# Exploring an antibody interface with a KTSC domain protein

The target was a KTSC domain-containing protein from a Verrucomicrobiota bacterium, and the binder was an antibody Fv.

Target sequence: MNMYAHPVKLAAVDAEMFESVGYVDGSRSLFIKFRNAPALCFEKVPRFRYQGLLAAPRKDAYYKTFIKDQFIAKAVEFPAAG

Starting design: VH: EVQLVESGGGLIQPGGSLRLSCAASGLTFSISAMSWVRQAPGKGLEWVSVIDTPSFIKYADSVKGRFTISRDNSKNTLYLQMNSLRAEDTAVYYCARQSSSEDSWGQGTLVTVSS VL: DIQMTQSPSSLSASVGDRVTITCQASQDIYDYLNWYQQKPGKAPKLLIYDATDLQTGVPSRFSGSGSGTDFTFTISSLQPEDIATYYCQQLYDVAFTFGQGTRLEIK

Structure prediction before any mutation:
Amino acid sequence: MNMYAHPVKLAAVDAEMFESVGYVDGSRSLFIKFRNAPALCFEKVPRFRYQGLLAAPRKDAYYKTFIKDQFIAKAVEFPAAG
Amino acid sequence: EVQLVESGGGLIQPGGSLRLSCAASGLTFSISAMSWVRQAPGKGLEWVSVIDTPSFIKYADSVKGRFTISRDNSKNTLYLQMNSLRAEDTAVYYCARQSSSEDSWGQGTLVTVSS
Amino acid sequence: DIQMTQSPSSLSASVGDRVTITCQASQDIYDYLNWYQQKPGKAPKLLIYDATDLQTGVPSRFSGSGSGTDFTFTISSLQPEDIATYYCQQLYDVAFTFGQGTRLEIK
């Protein structure tokens, strides 16, 4: 079991489903911290998908259409604030 | 198999307009970011524009304000409306999907802008 | 815009030679760099994506290395069918600029 928290910087976003997102360029990993569900790490996500999510006026809809079922996801944990 | 087929090129006078089309198949078009790339005769490749969603559309400075990229997801078709054409717009125009290993290009369509 | 400086602009080499082409980005682009091969009258063909990853169906004599600002494309043993123009392209941020190209000829 991989419970390792990834040292990614999360940026707060204006969305109903999730509170923050982060992206690691080296691994092409997109991290989403959901408000009412476990955080997920999406694998092999092209950078333009992350850019598109940040630019989208309706981020929940963008996520559901372009991210949710398009990439392999794994549950992740983030350390307490620090 | 992904196929991208451009059409709409031709000879036009400076100041004129053309609309290029790119018919796509073998991919999930509606979730693909699509690009136009051009190549002037004997010259290198030049990125022109990309469209993902209506809120993510970008242009090269050389075409901004004159070219409009658009898509019709129900027809699996990408468009490039080219207005106020100049001699320096003469090129083969390629339709492309560029996403890491998911990289596909059409055969190109030639646009010639000449008096 | 991110400038991509590709070197050399042309080169001539013999079959069996090791060929090296470089690209330098004007800012950090991590590994968001592709290498393309283009033969006359044809669309570009992707050889290497994400700086180092070999595209499916591309011979193993082609390779890429580097990250950040300095990138290298290598043909370990040049073959006659490798006559082409080669381009790098950064895909980190718009405009997704190309290098000016390297025309490769066989001696």
């Amino acid at each position: 079991m991989n419970m390792y928290a990834h040292p990614v910087k999360l940026a707060a976003v204006d969305a109903e489903m999730f509170e923050s997102v982060g992206y690691v360029d080296g691994s092409r990993s997109l991290f989403i911290k959901f408000r009412n569900a476990p955080a997920l790490c999406f694998e092999k996500v092209p950078r333009f998908r992350y850019q598109g999510l940040l630019a989208a006026p309706r981020k929940d809809a963008y996520y559901k259409t372009f991210i949710k079922d398009q990439f392999i996801a794994k549950a992740v944990e983030f350390p307490a604030a620090g | 198999e992904v196929q991208l087929v451009e059409s709409g090129g031709g000879l036009i006078q400076p100041g004129g307009s053309l609309r290029l089309s790119c018919a796509a198949s073998g991919l999930t078009f509606s979730i693909s970011a699509m690009s136009w790339v051009r190549q002037a005769p004997g010259k290198g490749l030049e990125w022109v524009s990309v469209i993902d969603t209506p809120s993510f559309i970008k242009y090269a400075d050389s075409v901004k304000g004159r070219f409009t990229i658009s898509r019709d997801n129900s027809k699996n078709t990408l468009y490039l409306q080219m207005n106020s054409l100049r001699a320096e717009d003469t090129a083969v125009y390629y339709c492309a999907r560029q996403s890491s290993s998911e990289d596909s290009w059409g055969q190109g369509t030639l646009v010639t802008v000449s008096s | 815009d991110i400038q991509m400086t590709q070197s050399p602009s042309s080169l001539s080499a013999s079959v069996g030679d090791r060929v090296t082409i470089t690209c330098q980005a004007s800012q950090d682009i991590y590994d968001y760099l592709n290498w393309y091969q283009q033969k006359p009258g044809k669309a570009p063909k992707l050889l290497i994506y994400d700086a180092t990853d070999l595209q499916t169906g591309v011979p193993s004599r082609f390779s890429g290395s580097g990250s950040g600002t300095d990138f290298t494309f290598t043909i370990s043993s040049l073959q006659p069918e490798d006559i082409a123009t080669y381009y790098c392209q950064q895909l980190y941020d718009v405009a997704f600029t190309f290098g000016q190209g390297t025309r490769l000829e066989i001696k």

Binder residues carry H: for the heavy chain or L: for the light chain, and unprefixed residues belong to the target. Numbering is sequential along each chain. All structures and binding effects here were computed from models, not measured.

The site had two sides. The heavy chain faced a largely helical surface bearing the aromatic residues Phe48, Tyr62 and Phe66, along with Arg49. The light chain met a more polar patch formed by Tyr23, Asp25, Arg28 and Arg47.

## Step 1: H:A33L

H:A33L, in CDR-H1, ranked better than the starting design and was carried forward. Alanine already touched Phe48, and leucine kept that partner, although H:Thr53 lost contact with Tyr62. The larger hydrophobic side chain probably covered the aromatic ring more fully.

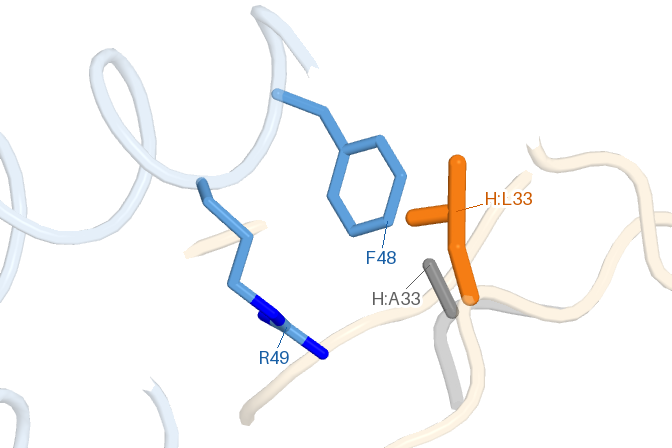
H:A33L near Phe48 and Arg49, with the old side chain in gray, the new one in orange and target residues in blue. The close-ups each come from a single predicted structure, whose polar contacts are dashed; the text follows the consensus of the predictions, so the two can differ.

## Step 2: L:Y32F + L:D50Q

L:Y32F + L:D50Q ranked worse than the best design so far and was dropped. Phenylalanine still lay against Asp25, Arg28 and Arg47, but lacked the hydroxyl for hydrogen bonding to Tyr23 and Asp25. Neutral glutamine touched Arg28 without the aspartate's salt bridge. Either polar loss could explain the result.

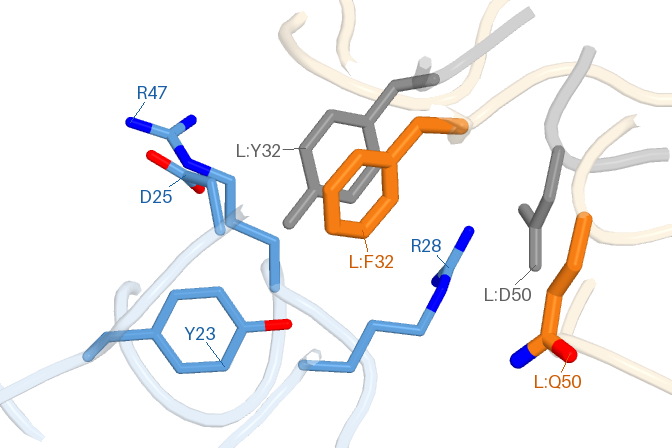
L:Y32F + L:D50Q with Tyr23, Asp25, Arg28 and Arg47.

## Step 3: H:S30G

H:S30G left the ranking essentially unchanged and was not kept. Serine only grazed Phe66, as did glycine, suggesting that this CDR-H1 side chain contributed little.

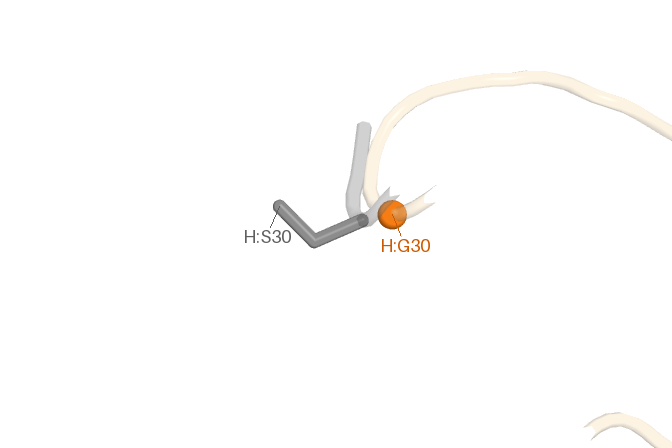
H:S30G, with no target residue close enough to be drawn.

## Step 4: L:D31G + L:Y32H

The CDR-L1 pair L:D31G + L:Y32H was expected to hurt and was set aside. Glycine replaced a salt bridge to Arg28 with a backbone hydrogen bond. Histidine hydrogen-bonded to Asp25 and Arg28 but lost the tyrosine's bonds to Tyr23 and the Asp25 backbone. The new bonds apparently did not cover the losses.

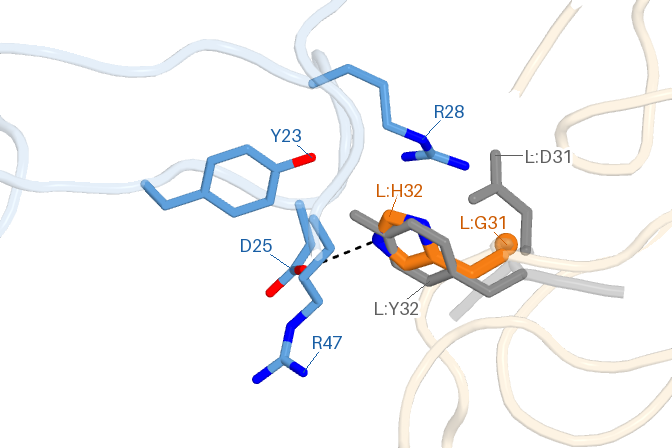
L:D31G + L:Y32H beside Tyr23, Asp25, Arg28 and Arg47.

## Step 5: H:L33Y + H:T53F

With H:L33Y + H:T53F, the design ranked worse, so both mutations were discarded. Tyrosine met Phe48 and phenylalanine met Phe66, just as their predecessors had. The rings may have been too bulky, but the contacts alone did not explain the decline.

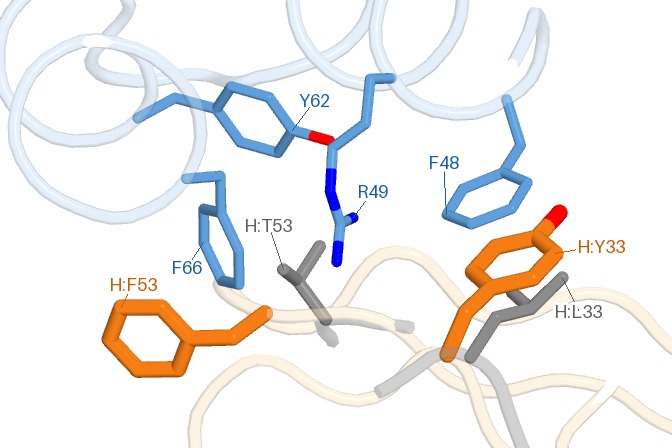
H:L33Y + H:T53F among Phe48, Arg49, Tyr62 and Phe66.

## Step 6: H:I31L + H:S55I

H:I31L + H:S55I ranked about level with the best design so far and was not adopted. Leucine retained the backbone hydrogen bond to Arg49 and contact with Phe66, but lost Gln70. Isoleucine rested against Ala56 and Pro57, which serine had only brushed. The changes may have cancelled, or each may have mattered little.

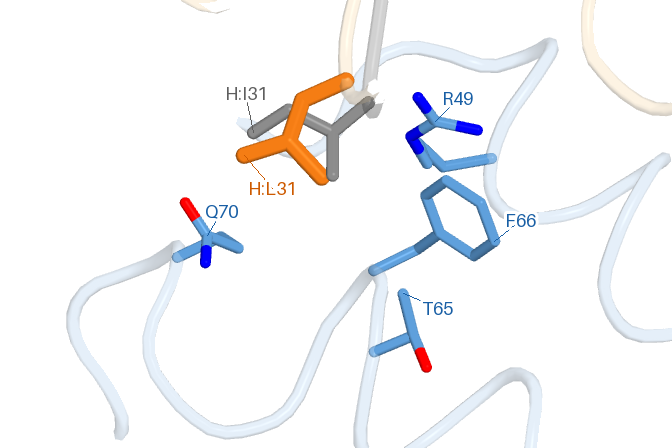
H:I31L with Arg49, Thr65, Phe66 and Gln70.

## Step 7: L:Y32H + L:Y92K

L:Y32H + L:Y92K ranked worse and went no further. Histidine again bonded to Arg28 while giving up the bonds to Tyr23 and the Asp25 backbone. In CDR-L3, lysine kept the backbone hydrogen bond to Arg47 but replaced the side-chain bond with a nearby like charge. Either mutation could have hurt, despite a new salt bridge from L:Asp93 to Arg47.

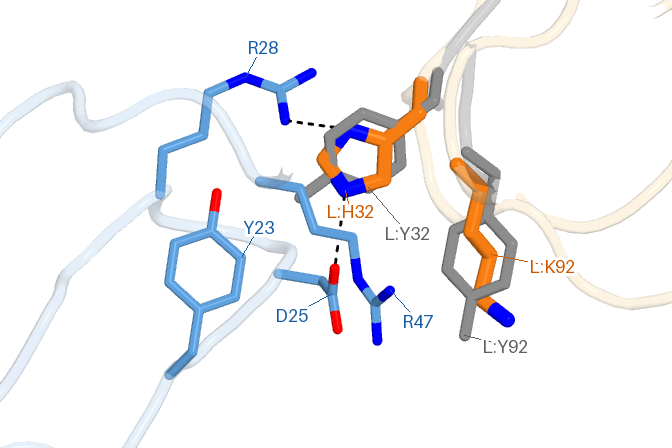
L:Y32H + L:Y92K near Tyr23, Asp25, Arg28 and Arg47.

## Step 8: L:Y92E

The single mutation L:Y92E was expected to hurt, so tyrosine stayed. Glutamate preserved the backbone hydrogen bond to Arg47 and formed a salt bridge with it, but lost the tyrosine's packing. A ring lying against arginine may have been worth more than a complementary charge, which is costly to strip of water.

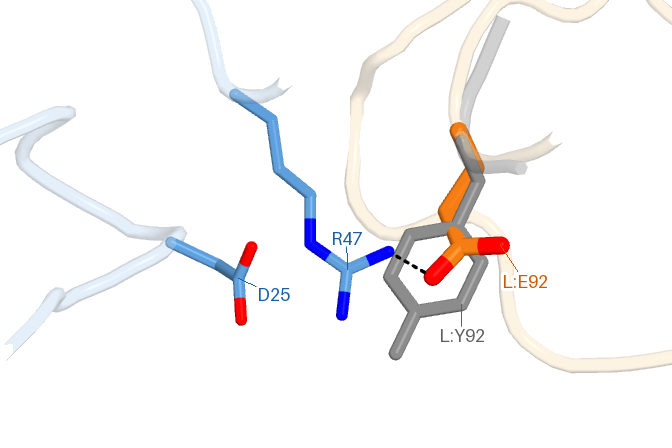
L:Y92E beside Asp25 and Arg47.

## Step 9: H:S30W + L:Y30R

Combining H:S30W + L:Y30R made little difference to the ranking, and neither was retained. Tryptophan settled against Thr65 and Phe66, arginine added a salt bridge to Asp25, and L:Asp93 paired with Arg47. However, H:Ile31 lost Phe66, and L:Tyr32 traded its bonds to Tyr23 and the Asp25 backbone for a bond to Arg28. These shifts may have offset the gains.

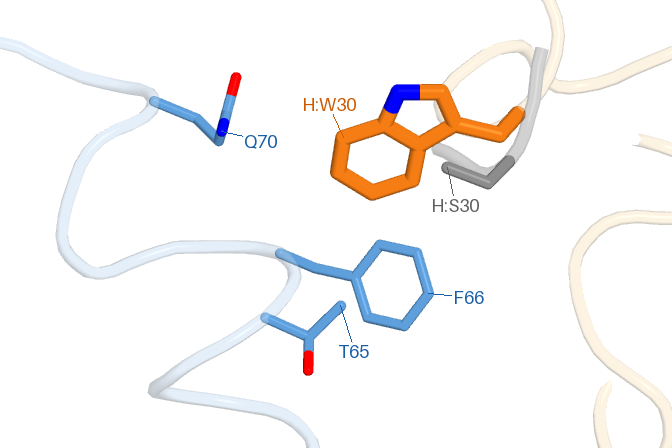
H:S30W with Thr65, Phe66 and Gln70.

## Step 10: H:I31L + L:D31S

H:I31L + L:D31S ranked about the same, leaving the best design so far in place. Leucine again lost Gln70, serine turned the Arg28 salt bridge into a hydrogen bond, and H:Asp52 gained contact with Phe48. The charge on L:Asp31 therefore seemed dispensable, at least in this combination.

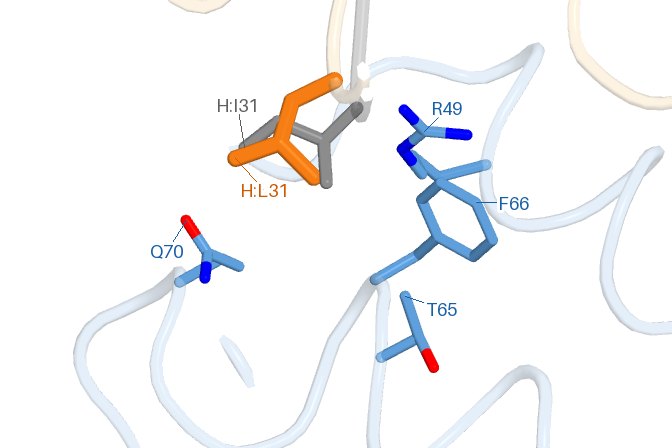
H:I31L near Arg49, Thr65, Phe66 and Gln70.

## Step 11: L:Y30S + L:D31Y

L:Y30S + L:D31Y ranked far worse and was rejected. Serine scarcely reached Asp25, where L:Tyr30 had rested. The new tyrosine contacted Asp25, Gly26 and Arg28 but could not supply the salt bridge. It also bonded to the Asp25 backbone, while L:Tyr32 lost that bond. Moving the bulky ring along the loop may have disturbed its fit, though neither mutation was tested alone.

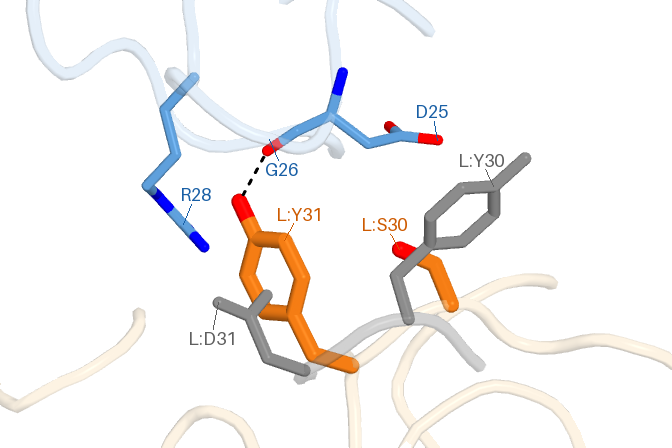
L:Y30S + L:D31Y with Asp25, Gly26 and Arg28.

## Step 12: H:S99H

In CDR-H3, H:S99H was expected neither to help nor to hurt, and was left out. Histidine leaned against Pro46 and Phe48, which serine had only skimmed. The contacts did not reveal why the closer approach brought no benefit.

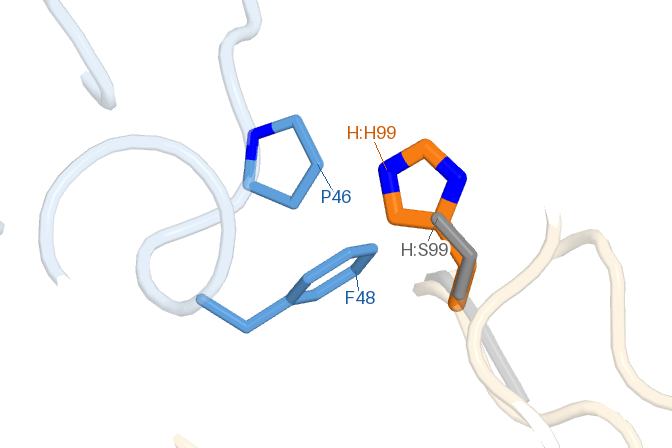
H:S99H beside Pro46 and Phe48.

## Step 13: H:L33M

H:L33M ranked on a par with the best design so far, so leucine remained. Methionine likewise touched Phe48, and H:Thr53 regained Tyr62. Together with step 1, this suggested that a medium-sized hydrophobic side chain mattered more than its exact shape.

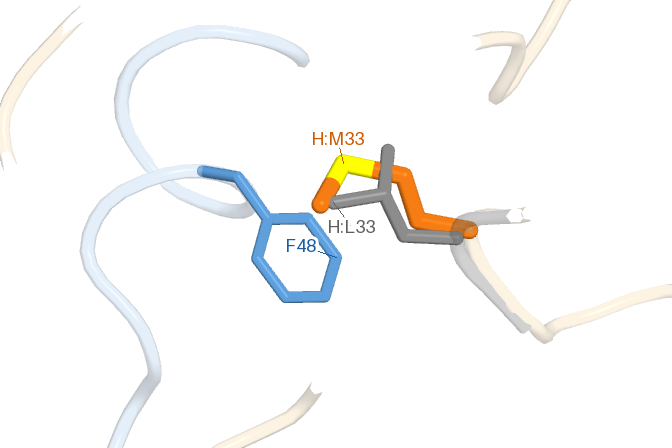
H:L33M next to Phe48.

## Step 14: H:I31K + H:D52L

H:I31K + H:D52L ranked better, and both mutations joined H:A33L in the best design so far. Lysine maintained contact with Phe66 and Gln70 but lost the backbone hydrogen bond to Arg49. In CDR-H2, leucine gave up the aspartate's salt bridge to Arg49 and hydrogen bond to Tyr62, instead nestling among Phe48, Tyr62 and Phe66. Elsewhere, H:Thr53 regained Tyr62 and L:Tyr32 lost its bond to Tyr23.

A nonpolar side chain plausibly suited this aromatic cluster better than a carboxylate did. Because the mutations arrived together, however, the credit belonged to the pair.

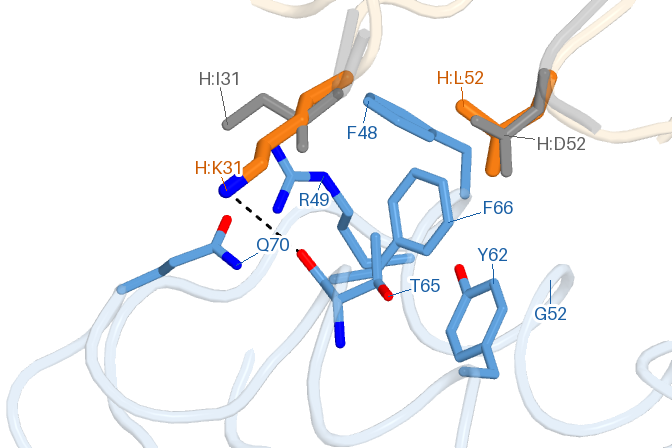
H:I31K + H:D52L with Phe48, Arg49, Gly52, Tyr62, Thr65, Phe66 and Gln70.

## Step 15: L:Y30R

Tested alone, L:Y30R ranked about the same and was not carried forward. Arginine stayed against Asp25 and added a salt bridge, while L:Tyr32 exchanged its bond to the Asp25 backbone for a bond to Arg28. As in step 9, the neighbor's rearrangement may have balanced the new charge pair.

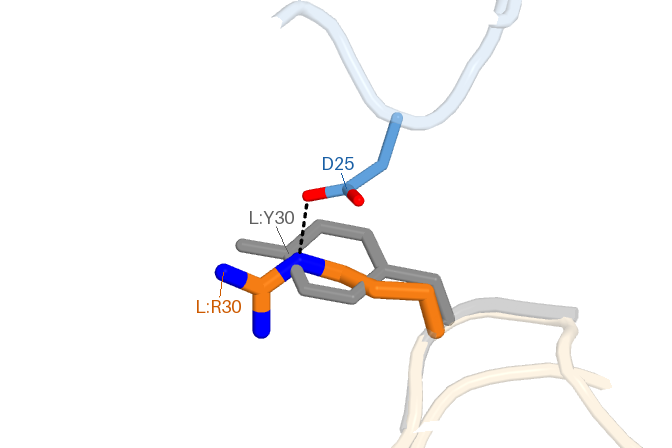
L:Y30R beside Asp25.

## Step 16: L:Y32D + L:Y92F

L:Y32D + L:Y92F was expected to hurt and was dropped. Aspartate formed a salt bridge with Arg28 but lost the tyrosine's hydrogen bonds to Asp25 and its packing across Asp25, Arg28 and Arg47. Phenylalanine held on to Arg47 and reached Asp25, but lost a backbone bond to Gln51. New contacts elsewhere, with Gly26, Phe48 and Thr65, apparently could not compensate.

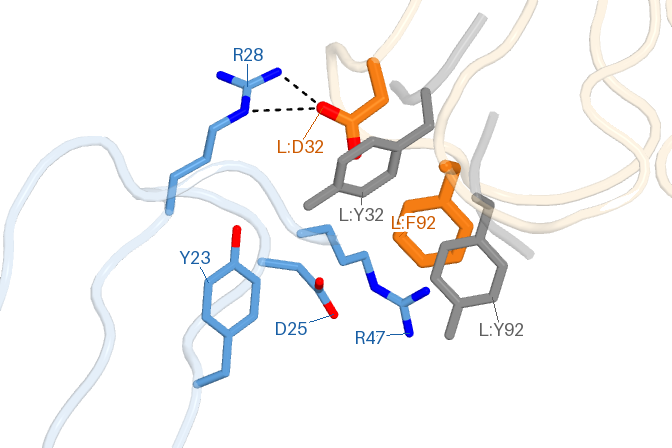
L:Y32D + L:Y92F among Tyr23, Asp25, Arg28 and Arg47.

## Step 17: H:L52F + L:D50Q

With H:L52F + L:D50Q, the design ranked far worse and was discarded. The antibody could not be placed reliably on the target, leaving no contacts to interpret. Crowding of the aromatic cluster and loss of the L:Asp50 salt bridge to Arg28 were both possible causes.

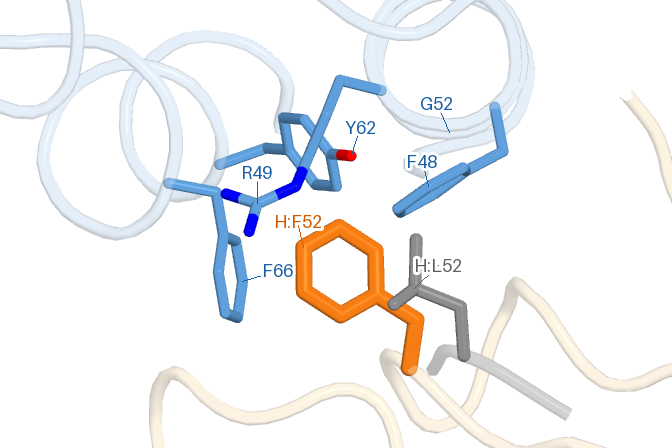
H:L52F with Phe48, Arg49, Gly52, Tyr62 and Phe66.

## Step 18: L:Y32D

On its own, L:Y32D ranked worse, and tyrosine was retained. Aspartate again traded broad packing and the Asp25 hydrogen bonds for a salt bridge to Arg28. This mutation was thus enough to lower the ranking without L:Y92F, probably because a short acid could not replace both ring and hydroxyl.

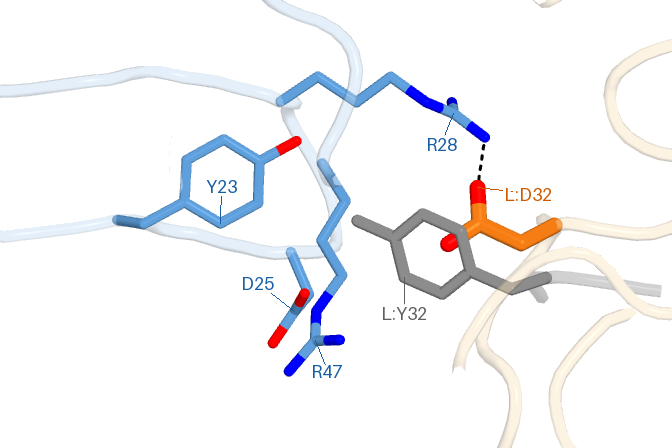
L:Y32D near Tyr23, Asp25, Arg28 and Arg47.

## The final design: H:I31K + H:A33L + H:D52L

The best design overall carried H:I31K + H:A33L + H:D52L and an unchanged light chain. It ranked far better than the start, and its interface was predicted with confidence.

Final design: VH: EVQLVESGGGLIQPGGSLRLSCAASGLTFSKSLMSWVRQAPGKGLEWVSVILTPSFIKYADSVKGRFTISRDNSKNTLYLQMNSLRAEDTAVYYCARQSSSEDSWGQGTLVTVSS VL: DIQMTQSPSSLSASVGDRVTITCQASQDIYDYLNWYQQKPGKAPKLLIYDATDLQTGVPSRFSGSGSGTDFTFTISSLQPEDIATYYCQQLYDVAFTFGQGTRLEIK

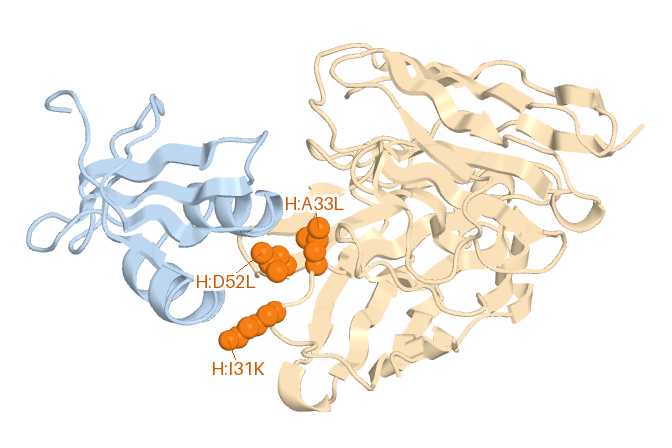
The final complex, with the target in pale blue, the binder in pale orange and side chains that differ from the start as orange spheres.

## What this target wants from a binder

On the heavy-chain side, the predictions favored medium-sized hydrophobic residues against Phe48, Tyr62 and Phe66: leucine or methionine at H:33, and leucine at H:52 together with lysine at H:31. Aromatic rings at H:33, H:52 and H:53 looked best avoided, although they were only tried in paired mutations.

On the light-chain side, they favored tyrosine at L:32, where it hydrogen-bonded to Asp25 and lay against Arg28 and Arg47, and at L:92, alongside Arg47. Every design that replaced either ranked worse. Aspartates at L:31 and L:50 complemented Arg28. Serine appeared tolerable at L:31, whereas pairs containing glycine or tyrosine there, or glutamine at L:50, were expected to hurt.

Extra contacts at H:30, H:55, H:99 and L:30 brought no clear predicted gain in the designs tried. Nor was a salt bridge automatically an improvement: the predictions disfavored giving up either L:Tyr32 or L:Tyr92 to make one.